Fitting a small helical binder to a prolyl isomerase

The surface the binder covered was a stretch of strands, loops and a short helix, offering greasy side chains in one area and charged ones nearby. It belongs to a peptidyl-prolyl cis-trans isomerase from Choreotrichia. Both the complexes and the binding outcomes described here were computed, not measured.

The target sequence: MNTRQLFNINKRGFASLYNYSSAANPRVYLTVAKGDKRLGDLVFELYAEQAPATSESFRTLCAGSEGQSFAGTSFHQGMSGFGISGGRMGEENVGAFGVRLQDEDLSLRHHKRGQLTLPNDGENTGGSEFTITFGEASYLDGYQTVFGELVDGQRVLDALEAGVDRHGSVSEDFKIVASGQK

The starting binder, 65 residues long: MTPEEAYALFYFLFGEPPPAEGRSPEEVIRSPEFLEYLEKILPNLSPLRKKQLERLIAEVKKINQ

The two are predicted to dock like this:
Amino acid sequence: MNTRQLFNINKRGFASLYNYSSAANPRVYLTVAKGDKRLGDLVFELYAEQAPATSESFRTLCAGSEGQSFAGTSFHQGMSGFGISGGRMGEENVGAFGVRLQDEDLSLRHHKRGQLTLPNDGENTGGSEFTITFGEASYLDGYQTVFGELVDGQRVLDALEAGVDRHGSVSEDFKIVASGQK
Amino acid sequence: MTPEEAYALFYFLFGEPPPAEGRSPEEVIRSPEFLEYLEKILPNLSPLRKKQLERLIAEVKKINQ
């Protein structure tokens, strides 16, 4: 490794390599309601290159093609300034086809608002539950797989954040009422 | 890591807030009983969860130096 390559590696390690987007990545949507009022869609790009199994599980649950979907699930956990979690489909947190997901590339950074990150209960226990970040969440780096980002629907994400506090309470009845692939 | 970030890390990793009993996130993180609680649950965790919690314990100790 020459001197110029070493300098570029150090520079990239702080900020410049946080672009996981690709034209080939799938896009999905979640339609969010607050009680009976439709708020609109969150539209995500899924990082299929870096997190293929997690992306495929999320895409499948959005599409509803295997009889399970996010429709009818809630946002149940959230903390203003940090994130909001939803999509849990029962007592066991399992992914598409009723299986737990392997951890994938944990080196991806929680570097901005609107990223999808995958909760787990230890090694290789990811499921349908997901978290959307409200900002940079570097404290989650190395703990959870980052697998997507918001590409449309920031006003809906703002409305979700307005319904949580800094103590971890969700004060509004936020539900996913529809989902799909674009 | 700030006290609020340590609280949030626990919250999102474990799916539940720490035992707060009406205290703020900072008050919980700075309390001696929170570190005692973390150390009590540590032996029963999977190897990966142990590693995660050991890192959180180290951060909480740093916050409280």

The binder's first helix lay across target M79, F82 and Y139, while its fourth met target N120 through E123 and Y143. Mutations always refer to the binder, and each round began from the best design so far, the current lead.

We began with Y7G+Y11T+F12L, which came out as likely far looser than the starting design. The original rings had touched target Q77, M79, G83 and T131, among others, and without them the model could not place the binder reliably. Losing so much aromatic surface was a plausible cause, though no single mutation could be blamed.

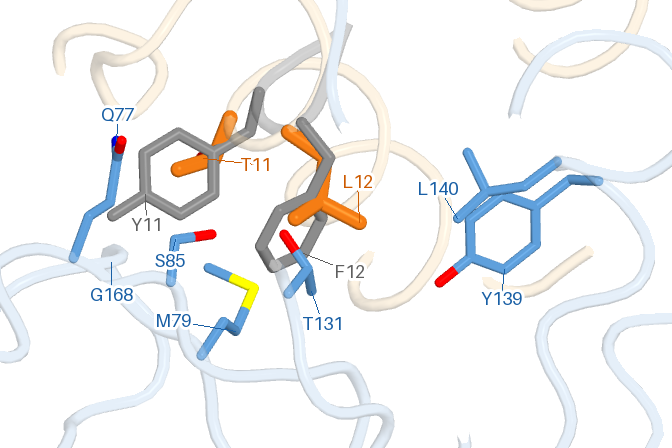
F12L and Y11T near target Q77, M79 and T131, with old side chains gray, new ones orange and target residues blue. In every panel, a dashed line is a polar contact in that particular model; the text follows the consensus of the predictions, so the two can differ.

By the model's reckoning, A8R was a much weaker binder. The alanine had nestled among target M79, F82 and Y139. The arginine gave no trustworthy complex, probably because a long, charged side chain could not fit that greasy niche.

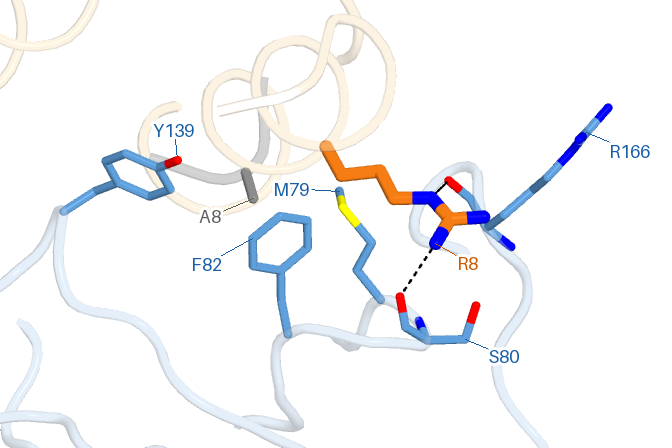
A8R with target M79, F82 and Y139.

The F12V mutation severely compromised predicted affinity. Phenylalanine had reached target Q77, G83 and T131, whereas valine met L140 and Q144, and binder E4 lost its salt bridge to target R166. A short, branched side chain apparently could not fill the ring's place.

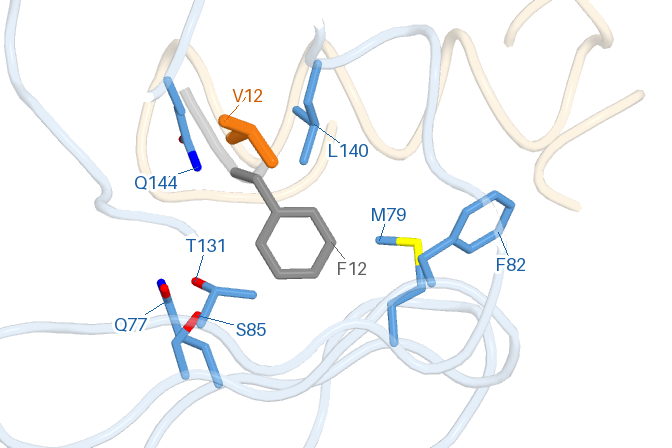
F12V with target Q77, T131, L140 and Q144.

Q52Y likely made the binder neither tighter nor looser. Glutamine had rested against target Y143; tyrosine added contact with G122 and hydrogen bonds to N120 and the Y143 backbone. Binder R49, however, lost its bond to the N120 backbone, perhaps offsetting the gains. The lead stayed unchanged.

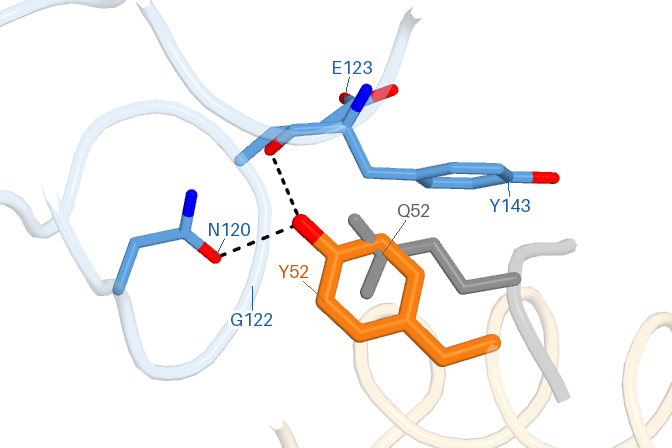
Q52Y with target N120, G122 and Y143.

R23L was evaluated next, and the prediction was unfavorable. Either residue in this binder loop only grazed target H167, so the contacts offered no explanation.

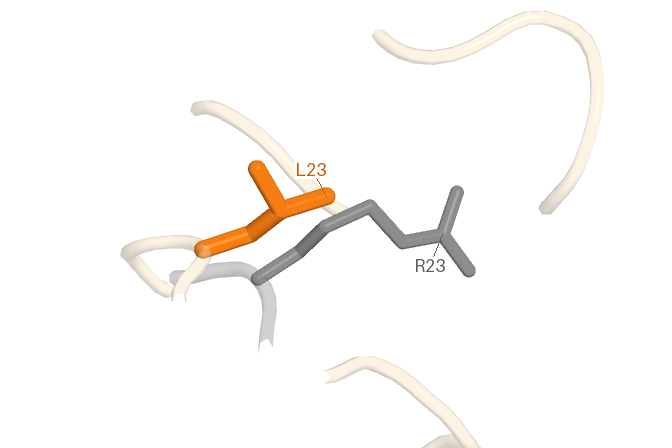
R23L, with no target residue close enough to be drawn.

For E4Q, the verdict was a likely looser binder than the current lead. Glutamine stayed against target F82 but traded the salt bridge with R166 for simple contact and a hydrogen bond to its backbone. That suggested the negative charge had been useful.

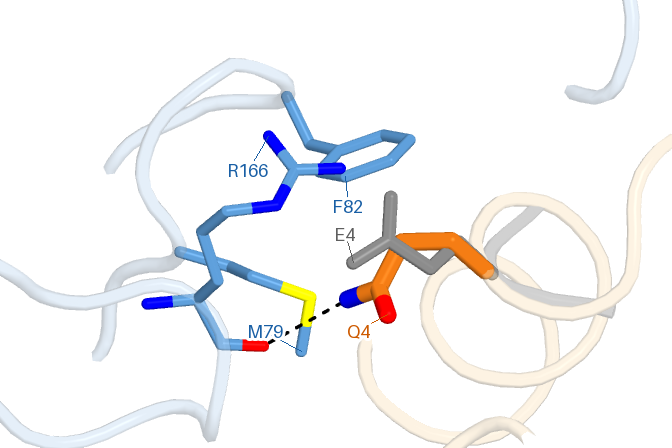
E4Q with target F82 and R166.

As the model saw it, Y11F+G15R+L48K was a stronger binder, and it became the current lead. F11 gave up the tyrosine's hydrogen bonds but still covered target Q77, G78, M79 and G168. Where glycine had only brushed target Q77, R15 bonded to it through its own backbone and formed salt bridges with D121 and E129, despite the like charge of R88 nearby. K48 kept the leucine's contact with target E123 but lost G122. Pairing arginine with those acids was an attractive explanation, but the mutations came together and shared the credit.

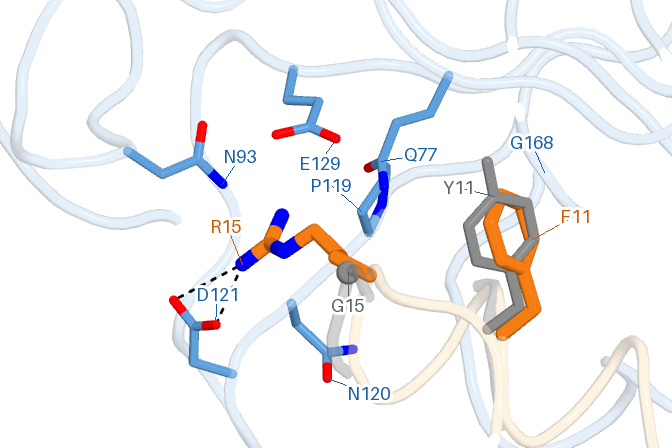
Y11F and G15R with target Q77, D121, E129 and G168.

M1W+F11D sharply reduced the expected affinity, leaving no dependable model of the complex. Binder M1 had leaned on target Y139, and F11 on the Q77 to M79 strand. Replacing that ring with a small acid looked costly, although the bulky tryptophan may also have interfered.

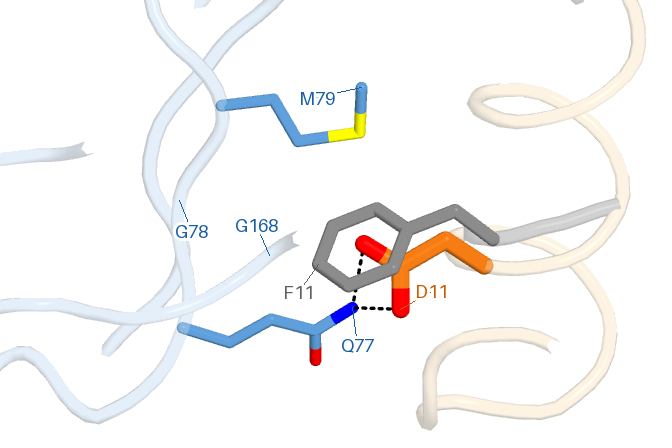
F11D with target Q77, G78, M79 and G168.

E5S+E16K+Q52N probably loosened binding relative to the current lead. Position 5 still touched target Y139, and position 16 remained marginal, near Q77. The shorter N52 kept target Y143 but lost the hydrogen bond that glutamine made to N120 in this lead, which was one possible contributor.

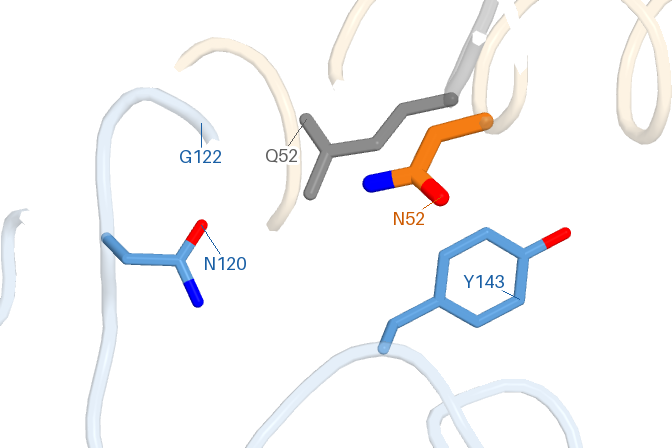
Q52N with target N120, G122 and Y143.

When Y7F+P17G was assessed, the computed effect was neutral, and the lead stood. F7 lay against target M79 as the tyrosine had, while G17 lost only a faint contact with H167. The hydroxyl at position 7 seemed dispensable here.

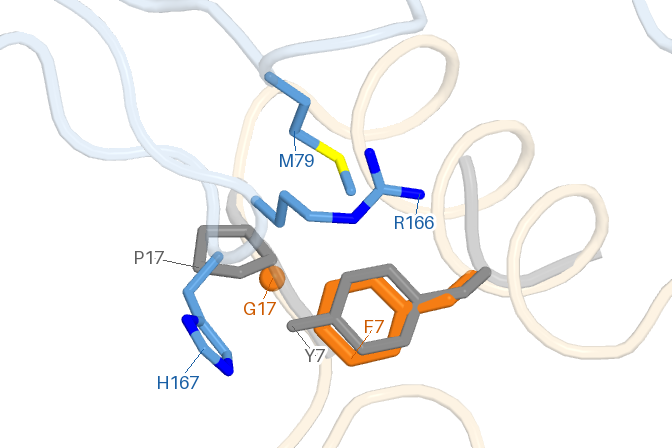
Y7F and P17G with target M79, R166 and H167.

Q52H emerged as likely tighter and became the current lead. Histidine gave up the hydrogen bond to target N120 but lay against G122 as well as Y143. A compact ring may have suited that space, although the larger tyrosine had reached both residues without a predicted benefit.

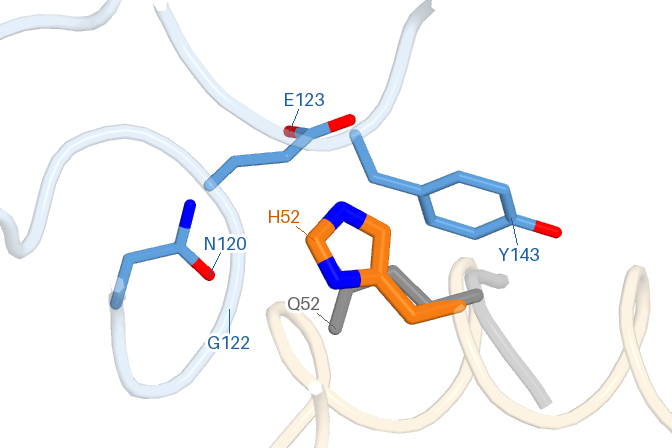
Q52H with target N120, G122 and Y143.

The model judged M1I+R49H a far weaker binder. Isoleucine preserved the contact with target Y139. H49 still touched target D121, but the arginine's salt bridge was gone. Since histidine is shorter and mostly uncharged, that lost pairing was the likelier cause, though it was not tested alone.

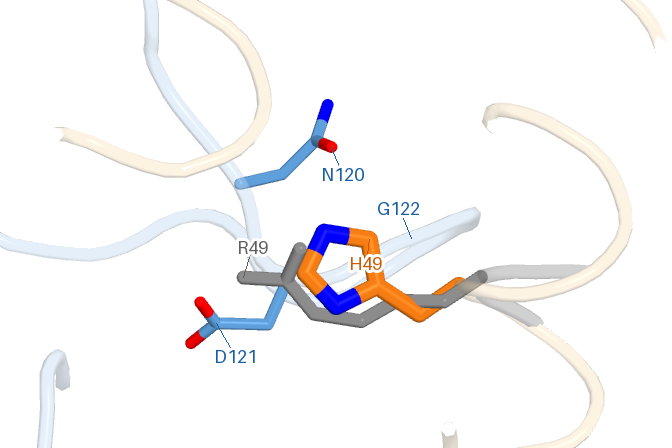
R49H with target N120, D121 and G122.

The R15K+R55K mutations spared predicted affinity without displacing the lead. K15 retained the salt bridges to target D121 and E129, and K55 remained against Y143. The arginines' hydrogen bonds to the target backbone, at N120 and G142 respectively, disappeared. Charge and reach seemed to matter more than those bonds.

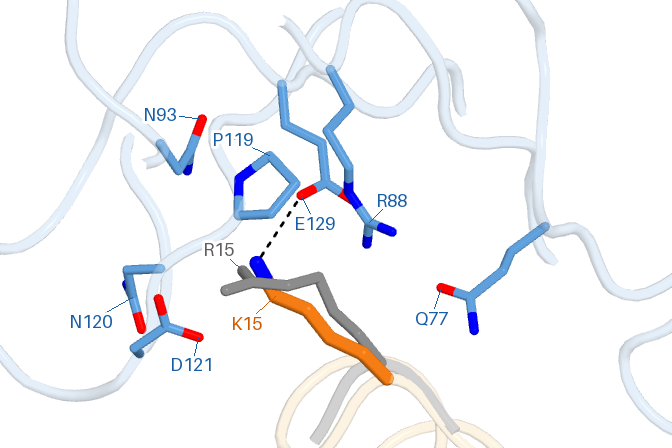
R15K with target R88, N120, D121 and E129.

M1L+R15G+K48Y likely made the binder far looser than the current lead. L1 still met target Y139, and Y48 gained a hydrogen bond to N120. But G15 could not bridge to target D121 and E129, and binder K51 lost its salt bridge to E123. Removing positive charge from this acidic area plausibly contributed.

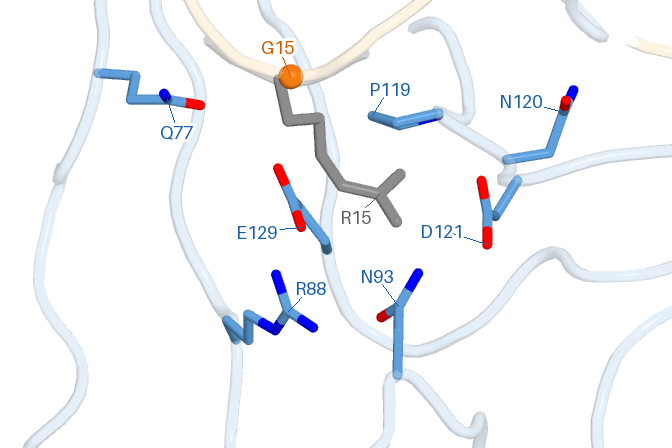
R15G with target Q77, D121 and E129.

We then evaluated F12Y+R15G, and the forecast was strongly unfavorable. Y12 gained a hydrogen bond to the target G83 backbone and touched L140 in place of T131. G15 again forfeited the salt bridges, so the tyrosine's own effect remained unknown.

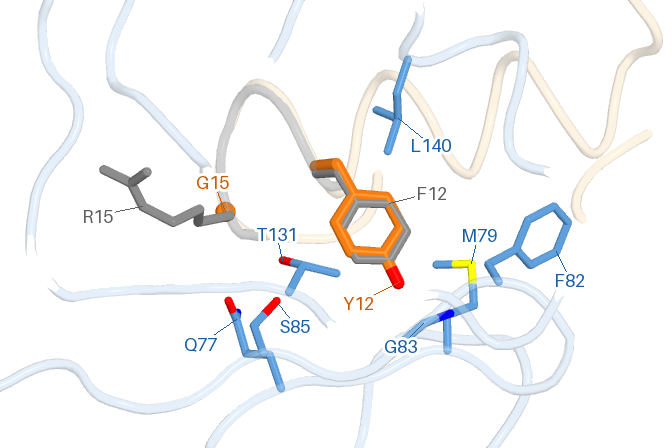
F12Y and R15G with target Q77, F82, G83, T131 and L140.

F12V, tried again on the current lead, came back as likely looser. Valine kept target F82 but exchanged G83 and T131 for L140, while binder A8 and L9 lost contact with target F82 and Y139, respectively. The penalty was milder than before, but again pointed to a need for the ring.

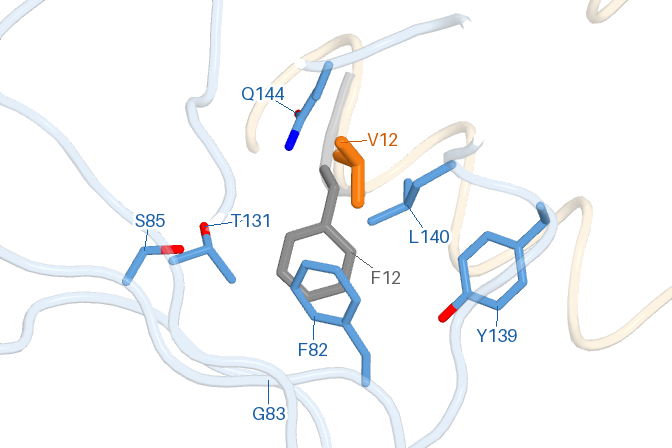
F12V with target F82, G83, T131 and L140.

By the model's estimate, L56F+I63L was a stronger binder, and it took over as the current lead. Position 56 only skimmed target Y143 before and after, and position 63 had no lasting target contact. The interface did not explain the gain; better packing within the binder was only a guess.

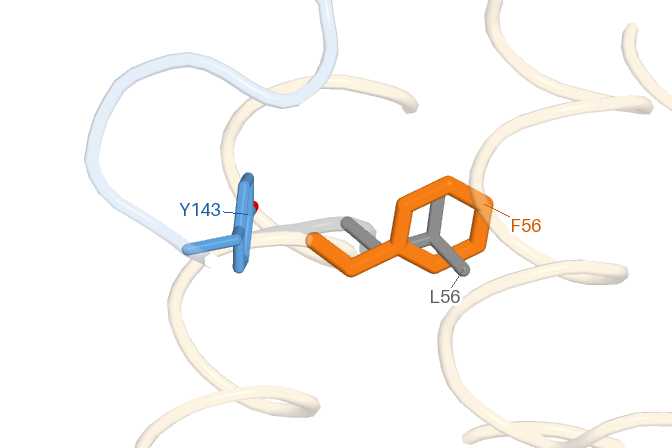
L56F with target Y143.

The H52R mutation greatly weakened predicted affinity. Arginine kept target G122 and Y143 and added hydrogen bonds to N120 and the Y143 backbone. Meanwhile, binder K51 lost contact with target E123, and binder R55 lost its bond to the D141 backbone. Tyrosine had made the same contacts with a neutral prediction in an earlier lead, so another positive charge among these basic neighbors may have been the trouble.

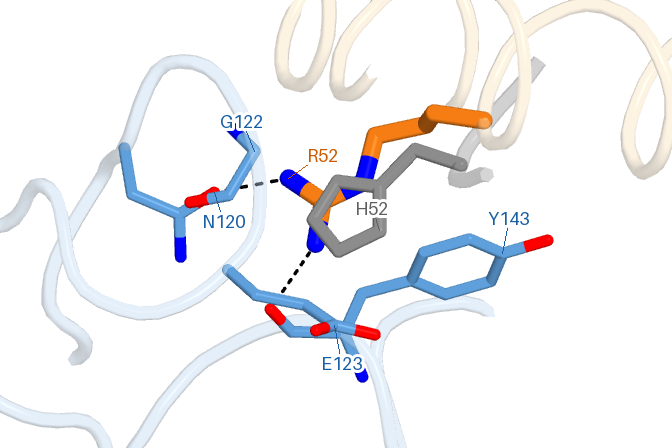
H52R with target N120, G122, E123 and Y143.

The best design overall therefore carried Y11F+G15R+L48K+Q52H+L56F+I63L. It was predicted to bind far better than the start, with a confidently modelled interface.

Its sequence: MTPEEAYALFFFLFREPPPAEGRSPEEVIRSPEFLEYLEKILPNLSPKRKKHLERFIAEVKKLNQ

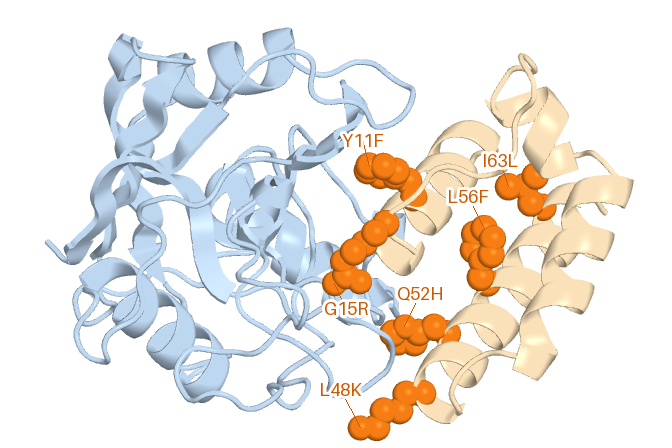
The final complex, with the target pale blue, the binder pale orange and side chains that differ from the start as orange spheres.

So what did this target want? Along the first helix, the predictions favored a small residue at binder position 8, beside target F82 and Y139, and phenylalanine at 12, reaching G83 and T131. Aromatic rings at 7 and 11 covered target M79 and its strand, seemingly with no need for hydroxyls, while binder L9 and L13 lay against target Y143.

Facing the acidic loops, the predictions favored positive charge, though the evidence came from combined mutations: arginine or lysine at binder position 15 for target D121 and E129, and arginine at 49 for D121. At 52, between target G122 and Y143, histidine fared best. They also favored keeping binder E4 and R23, and adopting F56 with L63, although none was among the final design's main contacts.

The changes to avoid, according to the predictions, were arginine at 8 or 52, valine at 12, and combinations that stripped away the first helix's rings or the charges at 15 and 49. Extra hydrogen bonds alone were no reliable sign of tighter predicted binding.